The target is the flagellar protein FliJ from Salinibacter.

Target sequence: MPGKKFRFSLQKVLELRQHETEKARQALADAERALEQKEDALEQAEGHLAECRRRVDEARRQDPARIQQADAFRQEARQTVEETRNAVEACRERVEQARAELRERRRAEEALEELRSQERDQHDREQKKASEAFFDEQATLRHDRTDEALSLL

Starting minibinder sequence: GIEEDFNRYARAVRATTDALAPLATSAEAKQLVDELRVLVEAYGENFQMIKNEDTDGDGGEADKLRRLQDLFASFSRLSTRFLAKLRAAIAAQ

Backbone model:
Amino acid sequence: MPGKKFRFSLQKVLELRQHETEKARQALADAERALEQKEDALEQAEGHLAECRRRVDEARRQDPARIQQADAFRQEARQTVEETRNAVEACRERVEQARAELRERRRAEEALEELRSQERDQHDREQKKASEAFFDEQATLRHDRTDEALSLL
Amino acid sequence: GIEEDFNRYARAVRATTDALAPLATSAEAKQLVDELRVLVEAYGENFQMIKNEDTDGDGGEADKLRRLQDLFASFSRLSTRFLAKLRAAIAAQ
């Protein structure tokens, strides 16, 4: 029959995939924010280490009794830089994992959207054919209705 | 019953897709392989969602069975069409 509405049989699954994509997009944004915060922390730690190095040089020139304390602070600052570098790398790995998850979720969603588009196109073609056959049948039935009735006599 | 029949059909579609996948070298054919795999997974998921719905009484179970039968019919039509498209795309390579 002409005018039959299109209904996608997998619409609920598509909506679930759309929701999962949005969740993955948010997770990526969160991971990127965390990475930015750790990169800022690394810059601060590197600046602090540079200051500690200057203080060792100062003690070496001006106050030899303070060299051991100044060097201890420098060693602590260097350890903080290394720990923060490791945290930045961990955040980078989390960002890459979140990107990969988003790509997979988008791939699944896009495949279902393409299936819906192809199903809509097929539905429209079938409606066009049904409309043409319906009108052709009406024309044929007008002629054949009389002949069929006479043949049954 | 219907779950066993559906699962058998889904395995057949999956197996056929996997057998054709090495022959798919064009971008079009590779995309159809991917779409078939997504389609099989999506219909399996939709089947389980309907099967696992809470229902009230025998009328709800009869409606569930009807919906599973309609889903299976839809799966059969769509997978047949996409397998035909995939075979045509491989032949055109």
């Amino acid at each position: 029959m002409p005018g039959k509405k299109f209904r996608f049989s997998l619409q609920k699954v598509l909506e679930l995939r759309q929701h999962e994509t949005e969740k993955a997009r948010q997770a990526l944004a969160d991971a990127e924010r965390a990475l930015e915060q750790k990169e800022d922390a690394l810059e601060q730690a590197e600046g602090h280490l540079a200051e500690c190095r200057r203080r060792v040089d100062e003690a070496r020139r001006q106050d030899p009794a303070r060299i051991q304390q100044a060097d201890a602070f420098r060693q602590e600052a260097r350890q903080t830089v290394e720990e923060t570098r490791n945290a930045v790398e961990a955040c980078r790995e989390r960002v890459e994992q979140a990107r990969a998850e988003l790509r997979e979720r988008r791939r699944a969603e896009e495949a279902l959207e393409e299936l819906r588009s192809q199903e809509r196109d097929q539905h429209d073609r079938e409606q066009k054919k049904a409309s043409e056959a319906f009108f052709d049948e009406q024309a044929t039935l007008r002629h054949d209705r009389t002949d069929e009735a006479l043949s049954l006599l | 019953g219907i779950e066993e029949d559906f699962n058998r059909y889904a395995r057949a579609v999956r197996a056929t897709t996997d057998a054709l996948a090495p022959l798919a070298t064009s971008a079009e054919a590779k995309q159809l392989v991917d779409e078939l795999r997504v389609l099989v997974e999506a219909y399996g998921e939709n089947f389980q969602m309907i099967k696992n719905e809470d229902t009230d009484g025998d009328g709800g179970e009869a409606d569930k069975l009807r919906r599973l039968q309609d889903l299976f019919a839809s799966f059969s039509r769509l997978s047949t069409r996409f397998l035909a498209k995939l075979r045509a795309a491989i032949a055109a390579q």

All structures and outcomes described here are a model's predictions, plausible but untested by measurement.

The first round applies Y43F+E53K to the starting binder, the initial reference, and is predicted to diminish binding greatly. In the reference, Y43 on binder helix 2 hydrogen-bonds to target S9 and rests against L10, while the binder's loop residue E53 grazes target K12. The variant cannot be placed reliably on the target, so its contacts are unknown, and neither replacement can be blamed alone. Both are dropped.

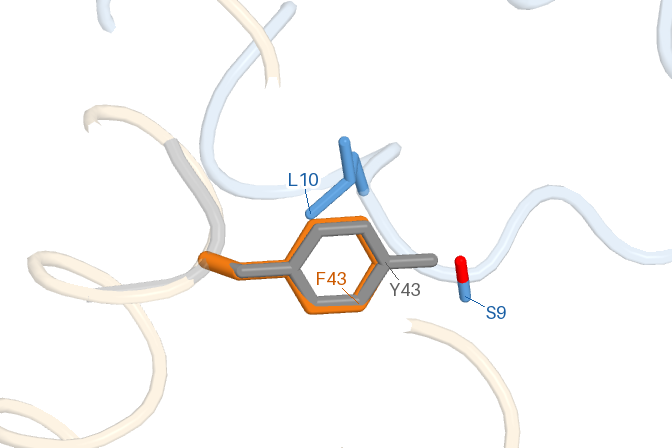
Y43F is overlaid on the reference pose beside target S9 and L10, with the old side chain gray, the new one orange and target residues blue. In every panel, a dashed line is a polar contact in that particular model; a bond that most other predictions lack is treated as absent in the text.

Y43L alone is strongly disfavored by the calculation and is also discarded. Again no reliable binding geometry emerges. Leucine is hydrophobic but has neither tyrosine's ring nor its polar group, which suggests that hydrophobicity alone is insufficient beside target S9 and L10.

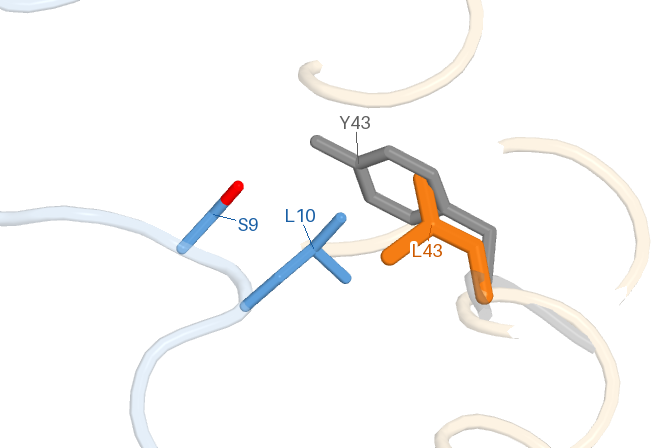
Y43L is overlaid on the reference pose near target S9 and L10.

With L71N+R81L, both on binder helix 3, the modelled interaction gets stronger, and the variant becomes the reference. Position 71 gives up a marginal contact with target S9. Position 81 loses its salt bridge to target E119 and most of its contact with Q122, and binder S74 loses its hydrogen bond to target S9. These losses do not explain the gain, which cannot be assigned to either replacement.

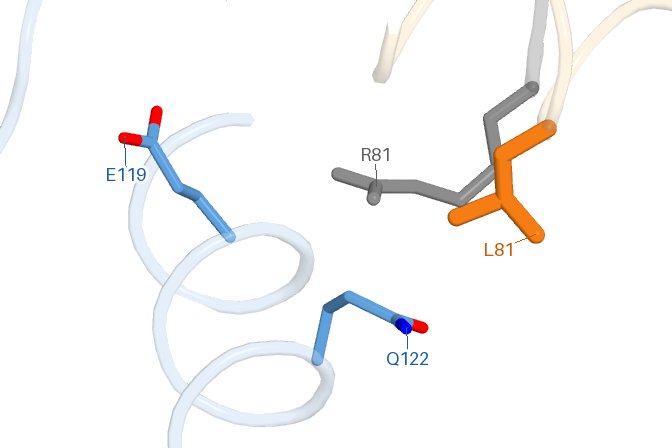
R81L is shown with target E119 and Q122.

E45V+F82N is predicted to be neutral, so the reference stands. Binder N82 hydrogen-bonds to target Q118, where phenylalanine lay against L115 and Q118. Valine at position 45 cannot keep the salt bridge to target R17, although binder E41 takes it over. The two effects could each be small, or they could cancel.

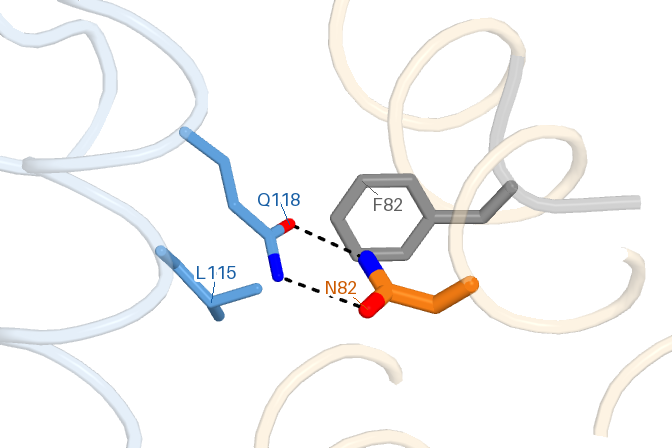
F82N appears beside target L115 and Q118.

The single replacement E45I is predicted to be deleterious and is not kept. Isoleucine meets target V13, and binder E41 again pairs with target R17. The new nonpolar contact and substitute salt bridge apparently fail to repay the loss of the original charge pair in this variant.

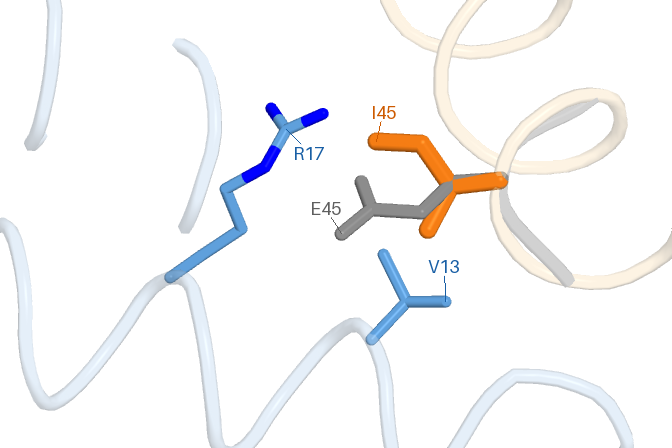
E45I is shown near target V13 and R17, with the old binder overlaid on the new pose.

Y43H+F82N is predicted to boost binding and gives a new reference. Histidine keeps the contact with target L10 but not the hydrogen bond to S9, which now bonds to binder S74. Binder N82 again bonds to target Q118, while binder V38 and M49 gain contacts with target L112 and L16, respectively. Tyrosine's hydrogen bond thus seems dispensable. A ring with polar character would fit all the results at position 43, though this round isolates neither replacement.

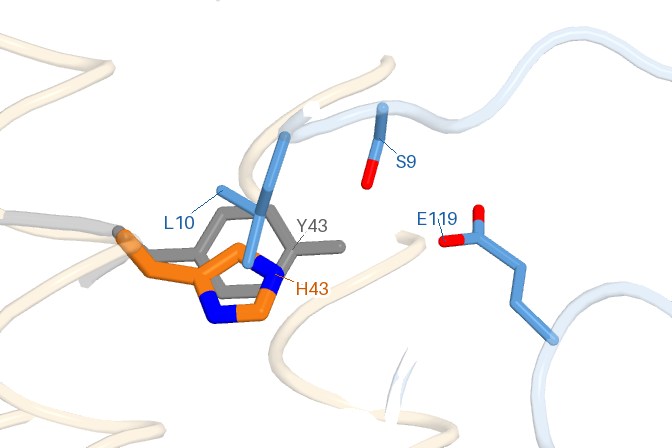
Y43H is drawn with target S9, L10 and E119.

The L39D+E53D variant is expected to be a much weaker binder and is set aside. Position 39 loses its hold on target L115, and the salt bridge from position 53 moves from target K12 to R7. The binder shifts, separating its V38, A42 and M49 from target L112, L10 and L16. A likely cause is the cost of placing a charge against a nonpolar surface, although the shorter side chain at 53 may contribute.

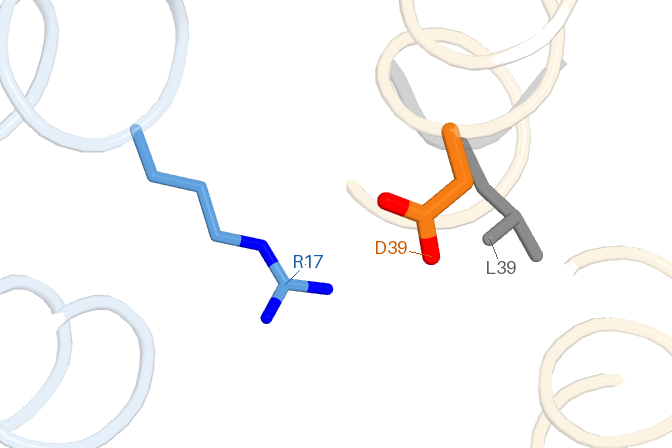
L39D is shown with target R17, the old binder being overlaid on the new pose.

Under L39F+L78Q, the modelled interaction gets weaker, and the reference is retained. Binder F39 still meets target L115. Binder Q78 hydrogen-bonds to target E119 and touches L115, but lacks leucine's contact with Q118. Nearby, binder A42 trades target L10 for L112, and binder L81 loses target Q118. The bulkier ring or the more polar glutamine may disturb the fit by more than the added hydrogen bond can offset.

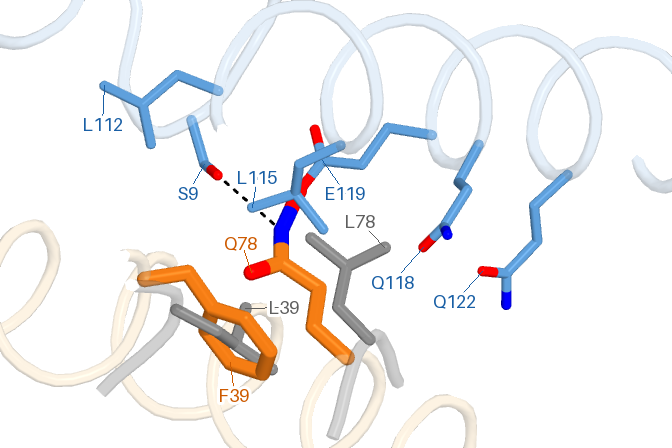
L39F+L78Q is shown among target S9, L112, L115, Q118, E119 and Q122.

E35I, on binder helix 2, is favored by the calculation and joins the reference. The glutamate sits close to target E114, another negative charge, whereas isoleucine nestles against both E114 and L115. Here the effect belongs to one replacement, which probably both relieves repulsion and extends the nonpolar contact around target L115.

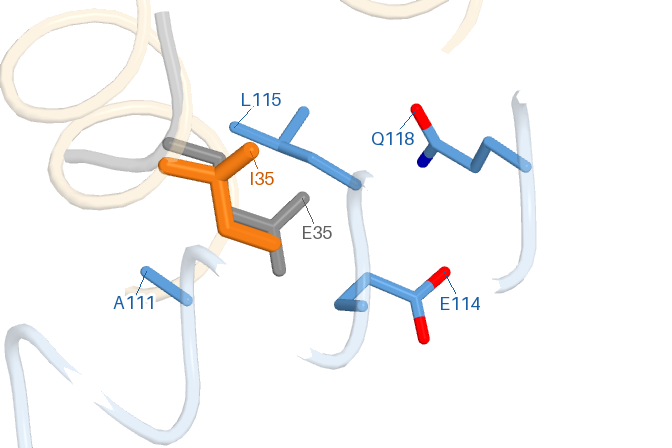
E35I is drawn beside target A111, E114, L115 and Q118.

I35T+R77A leaves predicted binding about the same and is not adopted. Threonine retains the contact with target L115 and is also uncharged, so avoiding a negative charge may be what matters most at position 35. On binder helix 3, alanine removes the salt bridge from R77 to target E119 and most of the contact with Q122, at no evident net cost.

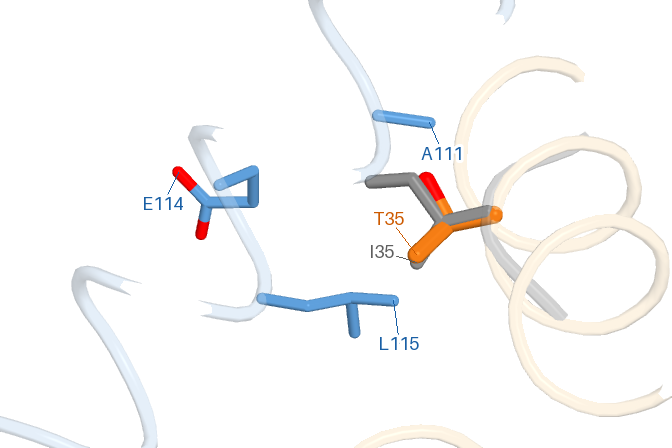
I35T appears with target A111, E114 and L115.

The calculation is likewise indifferent to R77A+K85L, and the reference stays. The salt bridge to target E119 disappears again, while binder position 85 only brushes target Q118 as either lysine or leucine. The bridge may add little, as is common for charge pairs that compete with water.

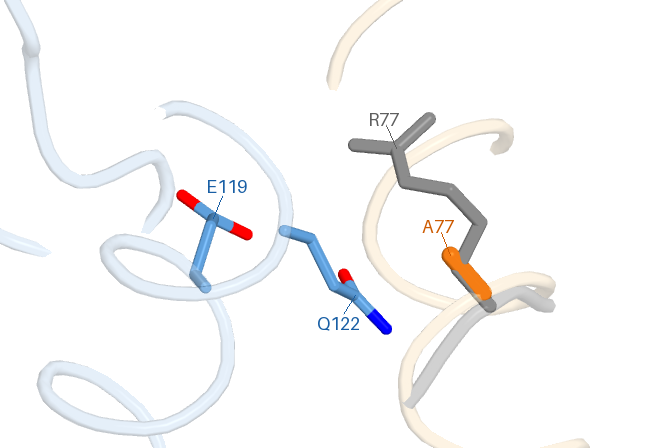
R77A is shown next to target E119 and Q122.

E45Y+R77F is predicted to be neutral and is not carried forward. Both positions give up salt bridges, but binder Y45 lies against target L16, binder F77 keeps contact with target Q122, and binder E41 pairs with target R17. Tyrosine may compensate at position 45 better than isoleucine does, although the accompanying replacement and changed reference cloud the comparison.

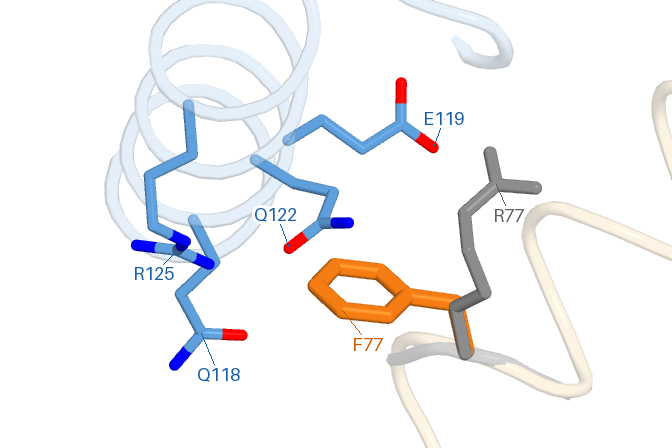
R77F is drawn with target Q118, E119, Q122 and R125.

With D34Q+L81H, the modelled interaction hardly changes in strength, so the reference holds. Binder D34 rests against target R107, whereas glutamine only skims R107 and A108. Histidine at binder position 81 preserves leucine's contact with target Q118. Both sites appear to tolerate some variation.

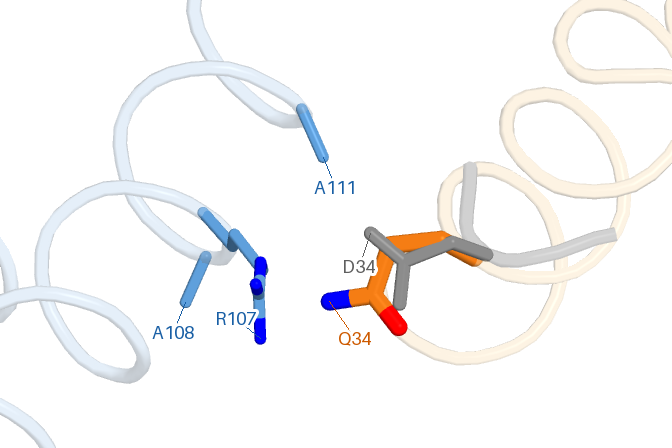
D34Q is shown near target R107, A108 and A111.

A12S is neither favored nor disfavored by the calculation and is left out. This position on binder helix 1 makes no persistent target contact with either side chain, which probably accounts for the result.

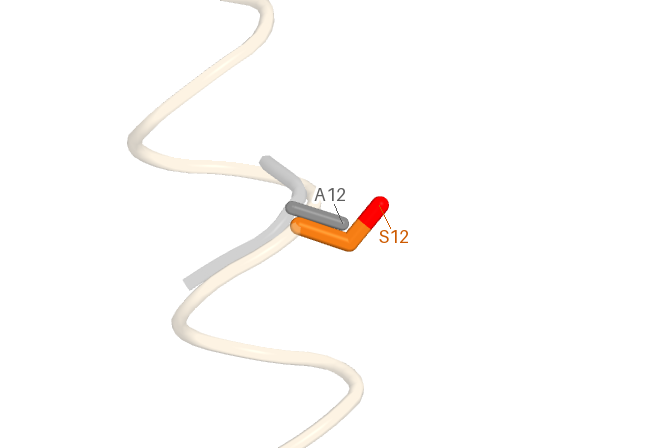
A12S is shown with no target residue close enough to draw.

N46L is expected to bind about as well as the reference, which is kept. On binder helix 2, asparagine hydrogen-bonds to the backbone of target S9 and touches L10 and V13. Leucine retains only the L10 contact, so the contacts alone do not explain why it is tolerated.

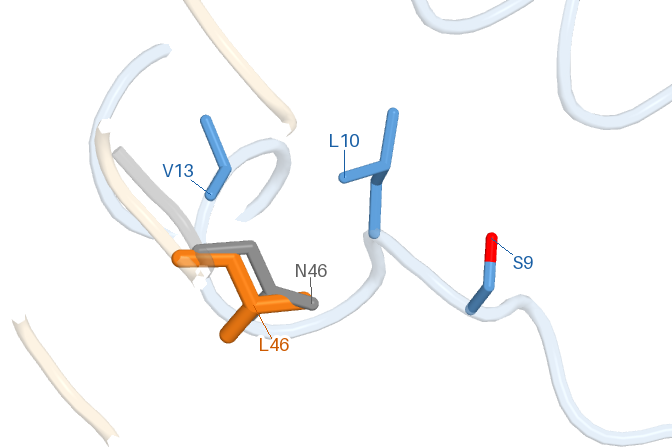
N46L appears beside target S9, L10 and V13.

The best design overall carries E35I+Y43H+L71N+R81L+F82N and is expected to be a much stronger binder than the starting design, with a confidently modelled interface.

Final sequence: GIEEDFNRYARAVRATTDALAPLATSAEAKQLVDILRVLVEAHGENFQMIKNEDTDGDGGEADKLRRLQDNFASFSRLSTLNLAKLRAAIAAQ

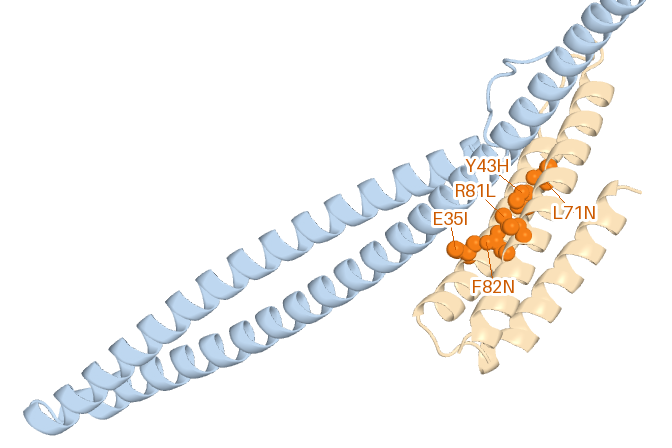
The final complex shows the target in pale blue and the binder in pale orange, with side chains that differ from the start as orange spheres.

Against this target, the predictions favor a nonpolar strip on binder helix 2, where I35, V38, L39 and A42 cover target L10, A111, L112 and L115. Beside it, position 43 appears to prefer a polar ring, histidine or tyrosine, against target L10. On binder helix 3, the favored design sets nonpolar L78 against target L115, Q118 and E119, with hydrogen bonds from binder N82 to target Q118 and from binder S74 to target S9 and E119. Acidic binder residues E45 and E53 complement target R17 and K12, although some variants do without the charge at 45.

Binder positions 12, 34, 46, 77, 81 and 85 appear more permissive. The predictions argue against a negative charge at 35, leucine at 43 and isoleucine at 45. On the less direct evidence of paired replacements, they also discourage aspartate or phenylalanine at 39, phenylalanine at 43, lysine or aspartate at 53, and glutamine at 78.